The target is 4a-hydroxytetrahydrobiopterin dehydratase from Gammaproteobacteria.

Target sequence: MQLPTIHESWRLERNATGLARQFSFESYSQTRRFLDALADLSEREGYYPNLNFNRTQVNVGIEADAKTLGSKEYGFAAQTDTLISDRLVDEGE

Starting nanobody, numbered sequentially along the chain: QVQLVETGGGLVQPGGSLRLSCTASGFTSSDSLMTWYRQAPGKQRELVAVILGDRGFTNYTDSVRGRFTISRDNTKNMVYLQMNSLKPEDTAVYYCNVEFSDSWGQGTQVTVSS

Folding the sequences together gives this model.
């Protein structure tokens, strides 16, 4: 049973019960597309992360229901990571 | 220029309810992103709820999820925050905002105390 691989920018928070990552964008249009995609993901998974955001930045916080992080939390983080790879400007190829 | 007016705050006992209203003038769009923030004494302003206008999607900070509901009436250019099961830690000045602007209203004070 391996936990899903998540991007290296995810940080552990508060006694390792949470994961947090900041996503940065070049424009509000890109930020809004990310927020819309994250909203769709949240509805599909039935999980709503903590959000704090402005016109160009989104801070996503995932908090464990249990006292420890597990595959559910890492899975959501991994799916969140995929929201930026195909639809946003910072493309590697 | 955007002008924001928040109303509906007050003093309420724990477990009580309040409904906040926000009027935004000088900027109107059915697809606007609208938010509620709050600021307790000595703390930074924090996001409470968001509604993504053209899709109707909402999200909340964990501490209010299940207790607060954001909604909007585009025909009146109004945004609401229904606050149920209020707790002392909800005590703050509440502000609405449009599209992450730097324009803020005076806010409306919510005080939850026995």
């Amino acid at each position: 049973m391996q936990l899903p691989t998540i991007h290296e920018s995810w940080r552990l928070e508060r006694n390792a019960t949470g994961l947090a990552r900041q996503f940065s964008f070049e424009s509000y249009s890109q930020t809004r597309r990310f927020l819309d995609a994250l909203a769709d993901l949240s509805e599909r998974e039935g999980y709503y992360p903590n959000l704090n955001f402005n016109r160009t930045q989104v801070n996503v916080g995932i908090e464990a229901d249990a006292k420890t992080l597990g595959s559910k939390e890492y899975g959501f983080a991994a799916q969140t990571d995929t929201l930026i790879s195909d639809r946003l400007v910072d493309e590697g190829e | 220029q955007v002008q924001l007016v928040e109303t509906g705050g007050g003093l309420v006992q724990p477990g009580g309810s309040l409904r906040l209203s926000c009027t935004a003038s000088g900027f109107t769009s059915s697809d606007s992103l609208m938010t509620w923030y709050r600021q307790a004494p000595g703390k930074q302003r924090e996001l409470v709820a968001v509604i993504l206008g053209d899709r109707g999607f909402t999200n909340y900070t964990d501490s209010v999820r299940g207790r607060f509901t954001i909604s909007r009436d585009n025909t009146k250019n109004m945004v609401y925050l229904q606050m149920n099961s209020l707790k002392p830690e909800d005590t703050a000045v509440y502000y609405c905002n449009v599209e992450f602007s730097d324009s803020w209203g005076q806010g409306t004070q919510v005080t939850v105390s026995s």

All structures and outcomes here are computed rather than measured, so read every effect on binding as a prediction.

Could you tell me whether p.Phe100Leu is likely to hurt the interaction with the target? No, it is predicted to help. In the binder's CDR3, Leu100 rests against target Tyr28, Phe53, Asn54 and Arg55, just as the phenylalanine does, so this site seems not to need an aromatic ring. Elsewhere, binder Asp31 and Arg55 gain salt bridges to target Arg32 and Asp40, respectively, and binder Phe57 reaches target Ser42. The smaller side chain may let the whole nanobody settle better. This variant becomes the current lead.

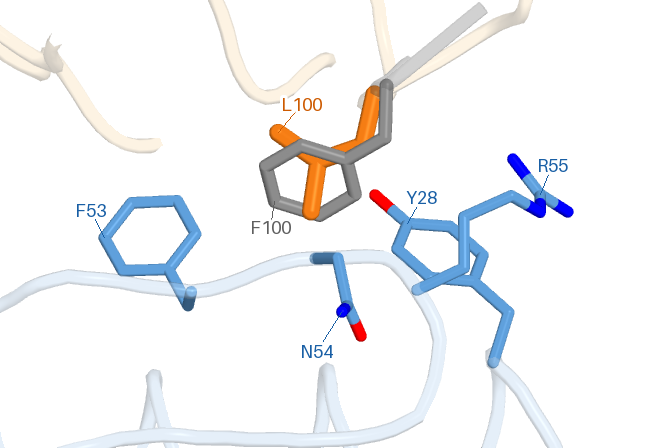
The p.Phe100Leu site with target Tyr28, Phe53, Asn54 and Arg55, showing the old side chain in gray, the new one in orange and target residues in blue. Dashes in these pictures mark polar contacts in a single prediction; the text follows the consensus of the predictions, so the two can differ.

Is the p.Asn59Tyr variant predicted to strengthen or weaken binding? It is predicted to weaken it. In CDR2, Asn59 hydrogen-bonds to the backbone of target Pro49 and touches target Leu51. Tyrosine lies against target Asn50 and Leu51 and bonds to the Leu51 backbone instead. That exchange does not clearly explain the decline. The current lead keeps Asn59.

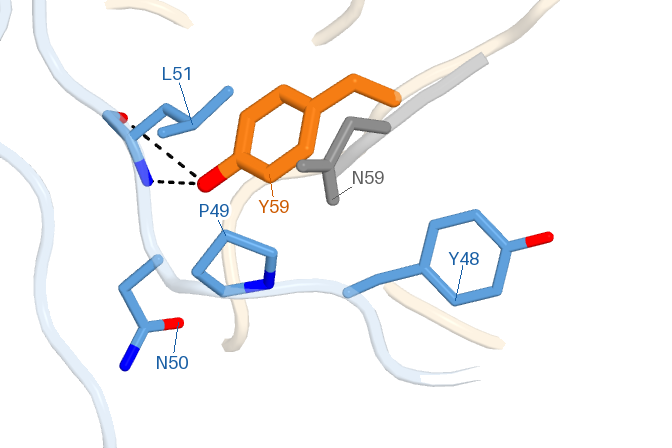
The p.Asn59Tyr mutation beside target Tyr48, Pro49, Asn50 and Leu51.

How should p.Val50Leu + p.Leu52Met + p.Asn59Asp rank against the current lead? About level in predicted binding. Among these CDR2 residues, Leu50 keeps valine's contact with target Phe53, and Met52 settles against target Arg32, Leu35 and Asp36, which Leu52 only grazes. However, Asp59 gives up the hydrogen bond to target Pro49, and binder Asp31 loses its salt bridge to target Arg32. Gains and losses may cancel, and none of these mutations is kept.

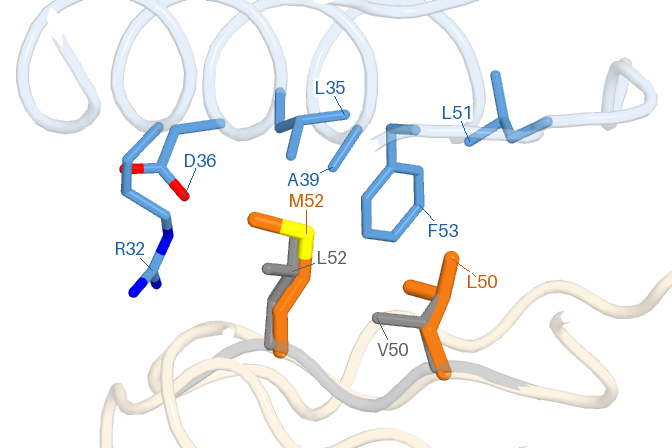
The p.Val50Leu + p.Leu52Met mutations with target Arg32, Leu35, Asp36 and Phe53.

Is p.Leu52Phe + p.Asp54Arg + p.Arg55Lys harmful or helpful to the complex? Helpful, according to the prediction. Phe52 turns a glancing contact into packing against target Leu35, Ala39 and Leu51, a nonpolar patch suited to a large ring. Arg54 replaces an aspartate with no steady partner and takes over the salt bridge to target Asp40 from binder position 55, where lysine now lies against target Glu43.

Nearby, binder Phe57 gains target Pro49 and Leu51, and binder Asn59 bonds to the Leu51 backbone. In exchange, binder Asp31 loses its salt bridge, and binder Thr35 and Leu47 leave target Phe53. No single mutation can take the credit, and all three enter the current lead.

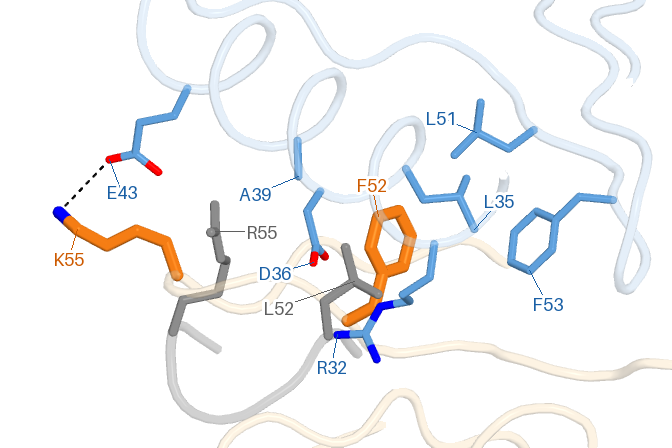
The p.Leu52Phe + p.Arg55Lys mutations with target Leu35, Ala39, Glu43 and Leu51.

Relative to the current lead, would p.Phe52Leu + p.Arg54His be expected to raise or lower binding? Lower it, most likely. Leu52 touches target Arg32 and Leu35 but lacks the ring's packing against Ala39 and Leu51. His54, shorter than arginine and usually uncharged, loses the salt bridge to target Asp40. Binder Thr35 and Leu47 return to target Phe53, apparently without making up the difference. Either mutation could be responsible, and both are dropped.

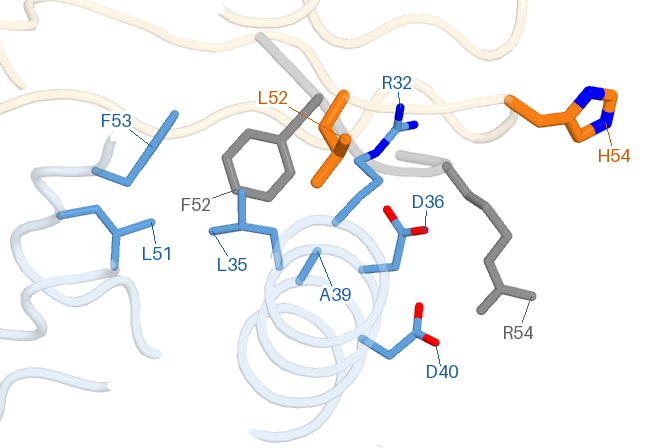
The p.Phe52Leu + p.Arg54His mutations with target Arg32, Leu35, Ala39, Asp40 and Leu51.

What is p.Leu33Ile + p.Phe52Lys + p.Phe57Leu likely to do to binding? It is predicted to diminish it greatly. In the current lead, Leu33 of CDR1 touches target Arg32 and Phe53, while the two CDR2 rings cover a surface that includes target Leu35, Ala39 and Leu51. The variant cannot be placed reliably, so its contacts are unknown. A charged lysine facing that nonpolar surface is a plausible problem, though this step does not isolate it. The current lead stands.

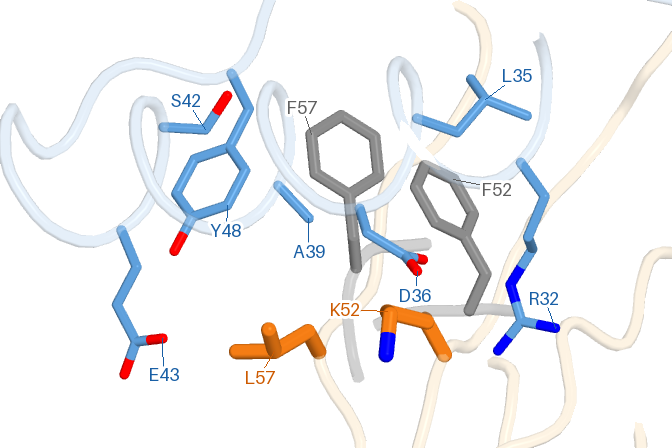
The p.Phe52Lys + p.Phe57Leu mutations with target Leu35, Ala39, Ser42 and Tyr48.

Is p.Phe57Ile likely to hurt the interaction with the target? Yes, it is predicted to hurt it. Binder Phe57 spans target Ala39 and Ser42 on a helix, Tyr48 and Pro49 on a loop, and Leu51 on a strand. Isoleucine keeps Ala39 and Tyr48 and adds target Glu43, but loses the rest. Being hydrophobic appears insufficient here, probably because it takes a broad ring to bridge these elements. Phe57 stays.

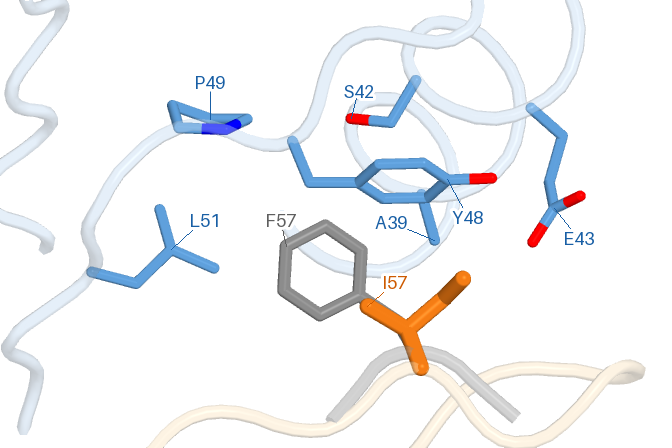
The p.Phe57Ile mutation among target Ala39, Ser42, Glu43, Tyr48, Pro49 and Leu51.

Is the p.Phe57Asp variant predicted to strengthen or weaken binding? It is predicted to weaken it severely. No dependable bound arrangement emerges once aspartate replaces the ring. A short, charged side chain would probably cover little of the surface around target Ala39, Tyr48 and Leu51, and burying it would mean stripping away its water. The mutation is discarded.

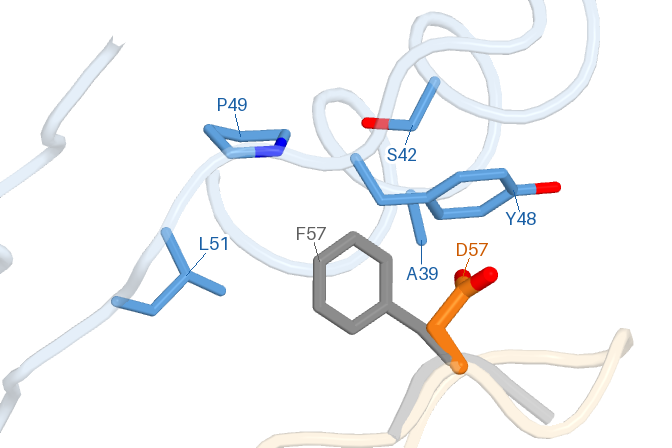
The p.Phe57Asp variant laid onto the current lead's pose, with target Ala39, Ser42, Tyr48, Pro49 and Leu51.

Where should p.Ser32Trp + p.Glu99Gln rank against the current lead? Far below it in predicted binding. Binder position 32 only brushes target Arg32, whether it holds serine or tryptophan. In CDR3, Gln99 preserves the hydrogen bonds to target Tyr28 and Arg55, but loses glutamate's packing against Tyr28 and its salt bridge to target Arg32. CDR2 also sheds some packing, although binder Asp31 regains its salt bridge. The missing charge at position 99 is a reasonable suspect, but the bulky tryptophan cannot be cleared. Neither mutation is kept.

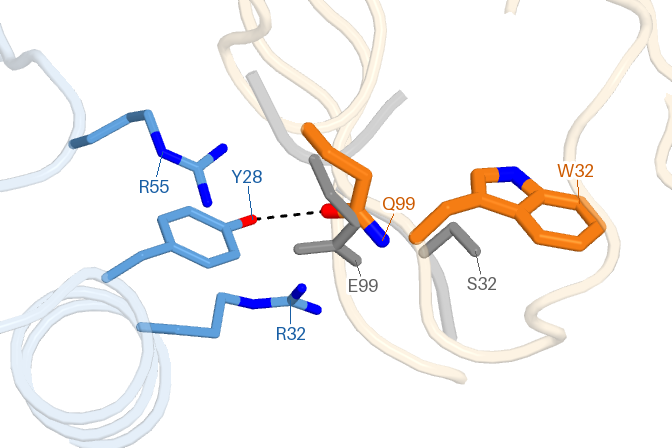
The p.Ser32Trp + p.Glu99Gln mutations with target Tyr28, Arg32 and Arg55.

Is p.Asp31Glu harmful or helpful to the complex? Harmful, in the prediction. This CDR1 position makes a backbone hydrogen bond to target Arg32 with either side chain, so the local contact does not explain the result. Farther away, binder Lys55 and Phe57 lose target Glu43 and Pro49, respectively, while binder Leu47 gains target Phe53, suggesting a shift in how the nanobody sits. The current lead is unchanged.

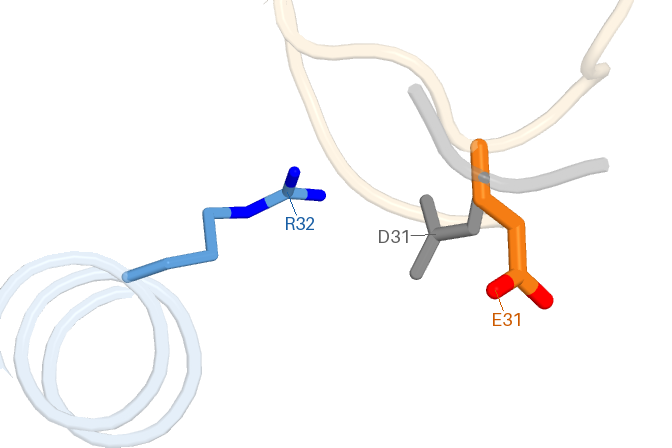
The p.Asp31Glu mutation next to target Arg32.

Compared with the current lead, would p.Leu33Asn + p.Glu99Phe + p.Leu100Met be expected to raise or lower binding? Lower it, most likely by a wide margin. The modelled complex is too uncertain to read new contacts from. Phe99 cannot reproduce glutamate's salt bridge to target Arg32, Asn33 puts a polar group where leucine meets target Phe53, and Met100 changes the shape presented to target Tyr28. Their effects cannot be separated, and all are left behind.

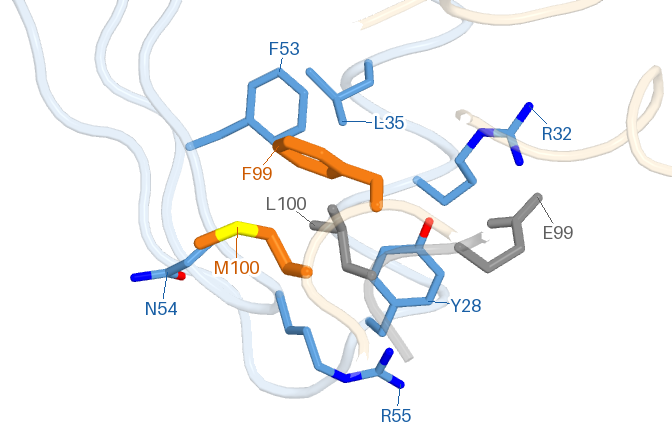
The p.Glu99Phe + p.Leu100Met mutations laid onto the current lead's pose, with target Tyr28, Arg32, Phe53 and Arg55.

What is p.Asp31Asn + p.Asn59Ile likely to do to binding? It is predicted to enhance it. Asn31 retains the backbone hydrogen bond to target Arg32. Ile59 gives up asparagine's bond to the backbone of target Leu51, but packs against both Leu51 and target Phe53. Binder Phe52 also reaches Phe53, as binder Val50 loses it. A more continuous nonpolar surface may outweigh the lost hydrogen bond, though Asn31 could contribute too. Both mutations join the current lead.

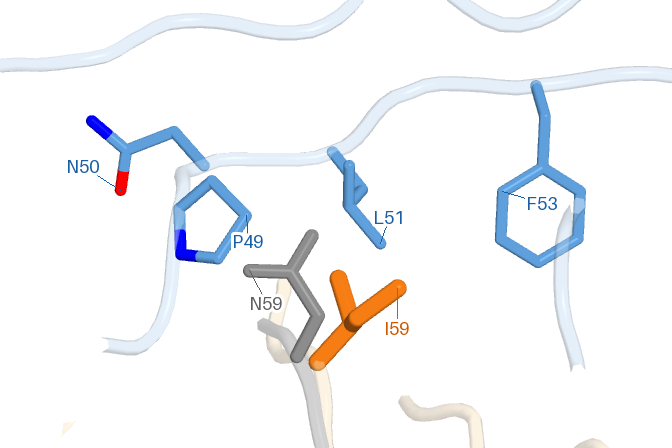
The p.Asn59Ile mutation with target Pro49, Asn50, Leu51 and Phe53.

Could you say whether p.Leu100Asn is likely to hurt the interaction? Yes, the predicted damage is large. Binder Leu100 nestles among target Tyr28, Phe53, Asn54 and Arg55, whereas the asparagine variant finds no trustworthy placement. The two side chains are broadly similar in size, which points to polarity as the trouble beside the target's aromatic rings. Leu100 is retained.

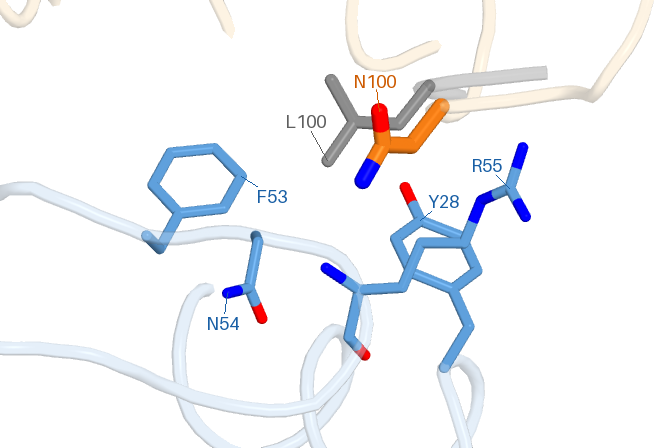
The p.Leu100Asn mutation with target Tyr28, Phe53, Asn54 and Arg55.

Is the p.Leu33Phe + p.Leu100Gly variant predicted to strengthen or weaken binding? It is predicted to weaken it sharply. Both leucines touch target Phe53 in the current lead, and without them the binder's position is uncertain. Glycine removes the side chain at position 100 altogether, while phenylalanine at 33 may crowd target Arg32. Either could contribute, and neither is carried forward.

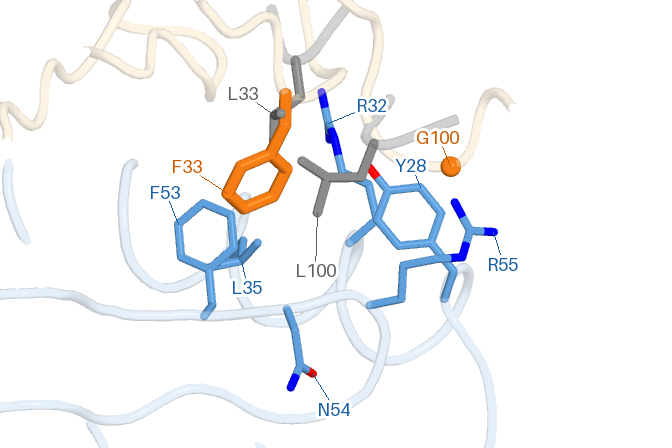
The p.Leu33Phe + p.Leu100Gly variant laid onto the current lead's pose, with target Tyr28, Arg32, Phe53 and Arg55.

How should p.Ser101Arg rank against the current lead? Roughly level in predicted binding. Serine and arginine at this CDR3 position both merely skim target Arg55. The site probably lies far enough toward the edge to accommodate the extra length and charge without benefiting from them. The current lead keeps Ser101.

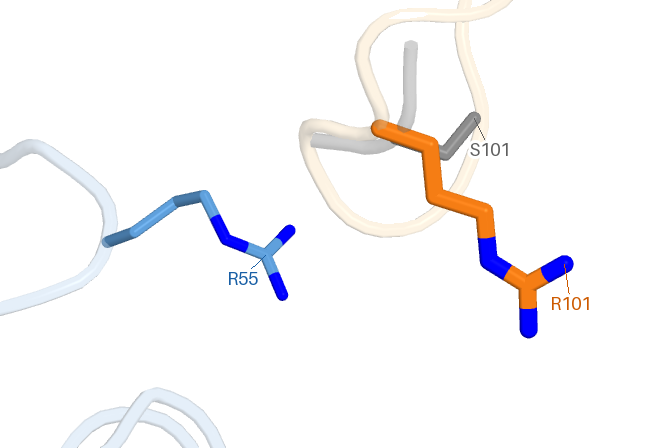
The p.Ser101Arg mutation near target Arg55.

Is p.Leu33Ile + p.Phe52Met + p.Phe57Leu harmful or helpful to the complex? It is predicted to be very harmful. Ile33 stays against target Arg32 but trades Phe53 for Leu35. Met52 holds target Leu35 and Ala39 while losing Leu51 and Phe53, and Leu57 retains only target Ala39 and Tyr48. Binder Arg54 also loses its salt bridge, and binder Ile59 leaves target Phe53. New contacts from binder Val50 to target Phe53 and binder Arg65 to target Asn50 do not appear to compensate. All the replacements are hydrophobic, which suggests that shape and reach matter here. The set is dropped.

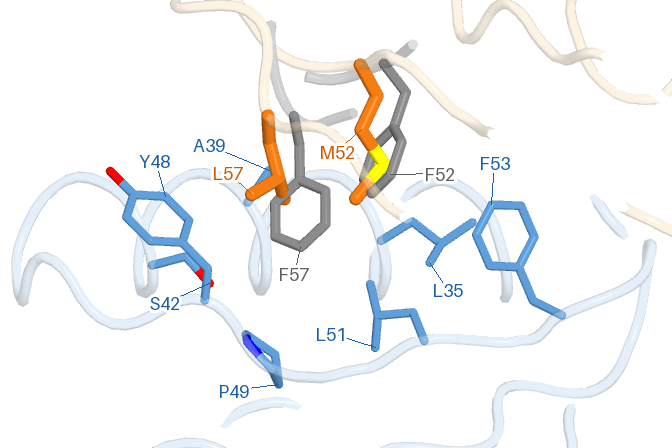
The p.Phe52Met + p.Phe57Leu mutations with target Leu35, Ala39, Tyr48, Leu51 and Phe53.

Relative to the current lead, would p.Leu33Arg + p.Gly53Tyr + p.Phe57Ile be expected to raise or lower binding? Lower it, most likely by a great deal. There is no reliable model of this complex. Arg33 would bring a positive charge close to target Arg32, and Tyr53 would add bulk where glycine lightly meets target Asp36 and Ala39. Ile57 is already unfavorable alone in an earlier step, but each mutation's share here is unknown. None is adopted.

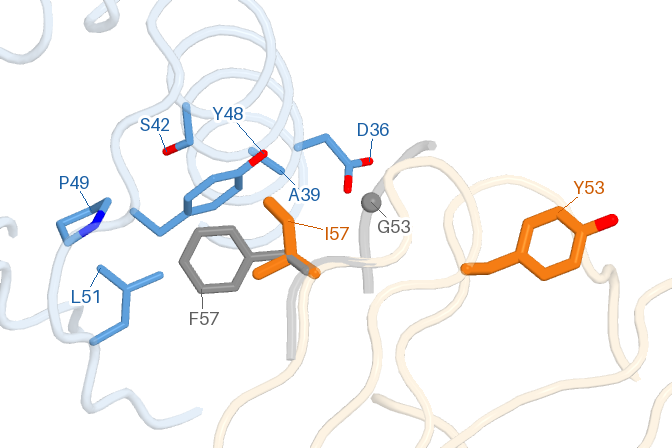
The p.Gly53Tyr + p.Phe57Ile mutations laid onto the current lead's pose, with target Asp36, Ala39, Tyr48 and Leu51.

What is p.Leu33Asp + p.Arg54Tyr likely to do to binding? It is predicted to diminish it drastically. The variant has no convincing position on the target, so any explanation rests on the old contacts. Aspartate lacks the nonpolar surface that Leu33 offers target Arg32 and Phe53, and tyrosine cannot replace Arg54's salt bridge to target Asp40. The current lead stays as it is.

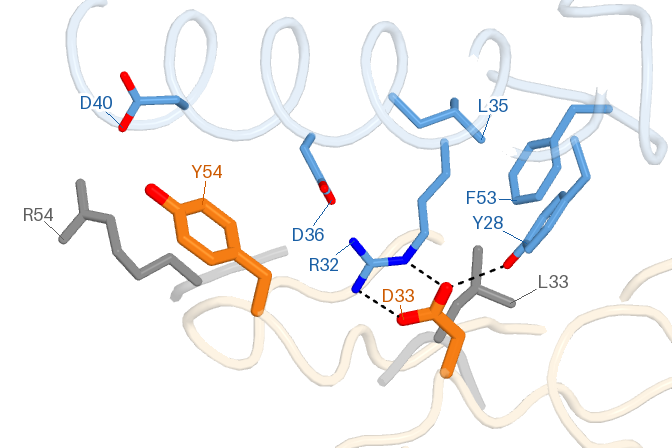
The p.Leu33Asp + p.Arg54Tyr mutations with target Arg32, Asp36, Asp40 and Phe53.

The best design overall carries p.Asp31Asn + p.Leu52Phe + p.Asp54Arg + p.Arg55Lys + p.Asn59Ile + p.Phe100Leu. Its predicted binding is far better than the starting nanobody's, and its interface is modelled with confidence.

Its sequence is: QVQLVETGGGLVQPGGSLRLSCTASGFTSSNSLMTWYRQAPGKQRELVAVIFGRKGFTIYTDSVRGRFTISRDNTKNMVYLQMNSLKPEDTAVYYCNVELSDSWGQGTQVTVSS

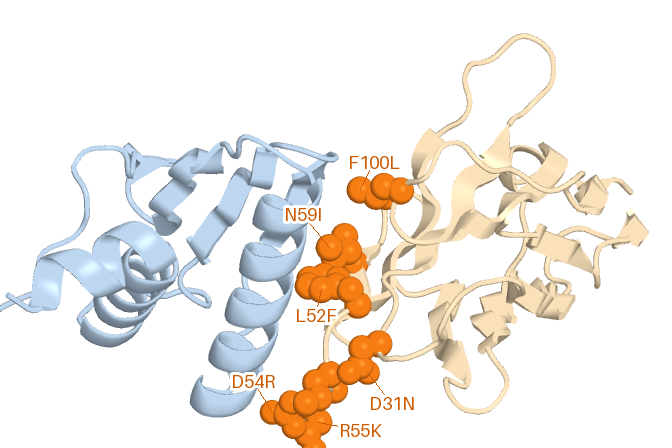
The whole final complex, with the target in pale blue, the binder in pale orange and side chains that differ from the start as orange spheres.

For this target, the predictions favor a well-fitted hydrophobic center. In CDR2, that means Phe52 over target Leu35, Ala39, Leu51 and Phe53, Phe57 reaching from the target's helix to its Tyr48 and Pro49 loop, and Ile59 against target Leu51 and Phe53. Binder Leu33 and Leu100 complete the packing around target Phe53. The evidence is most direct for an aromatic ring at 57 and leucine at 100, where single mutations isolate the effect.

Around that center, the favored design pairs opposite charges, binder Arg54 with target Asp40 and binder Glu99 with target Arg32, although support for these comes from combined mutations. Glu99 also hydrogen-bonds to target Tyr28, and binder position 31 holds target Arg32 through a backbone hydrogen bond, with the longer glutamate disfavored there. The predictions argue against shrinking the CDR2 rings, putting polar or charged side chains at binder positions 33, 52, 57 or 100, and removing the charges at 54 and 99.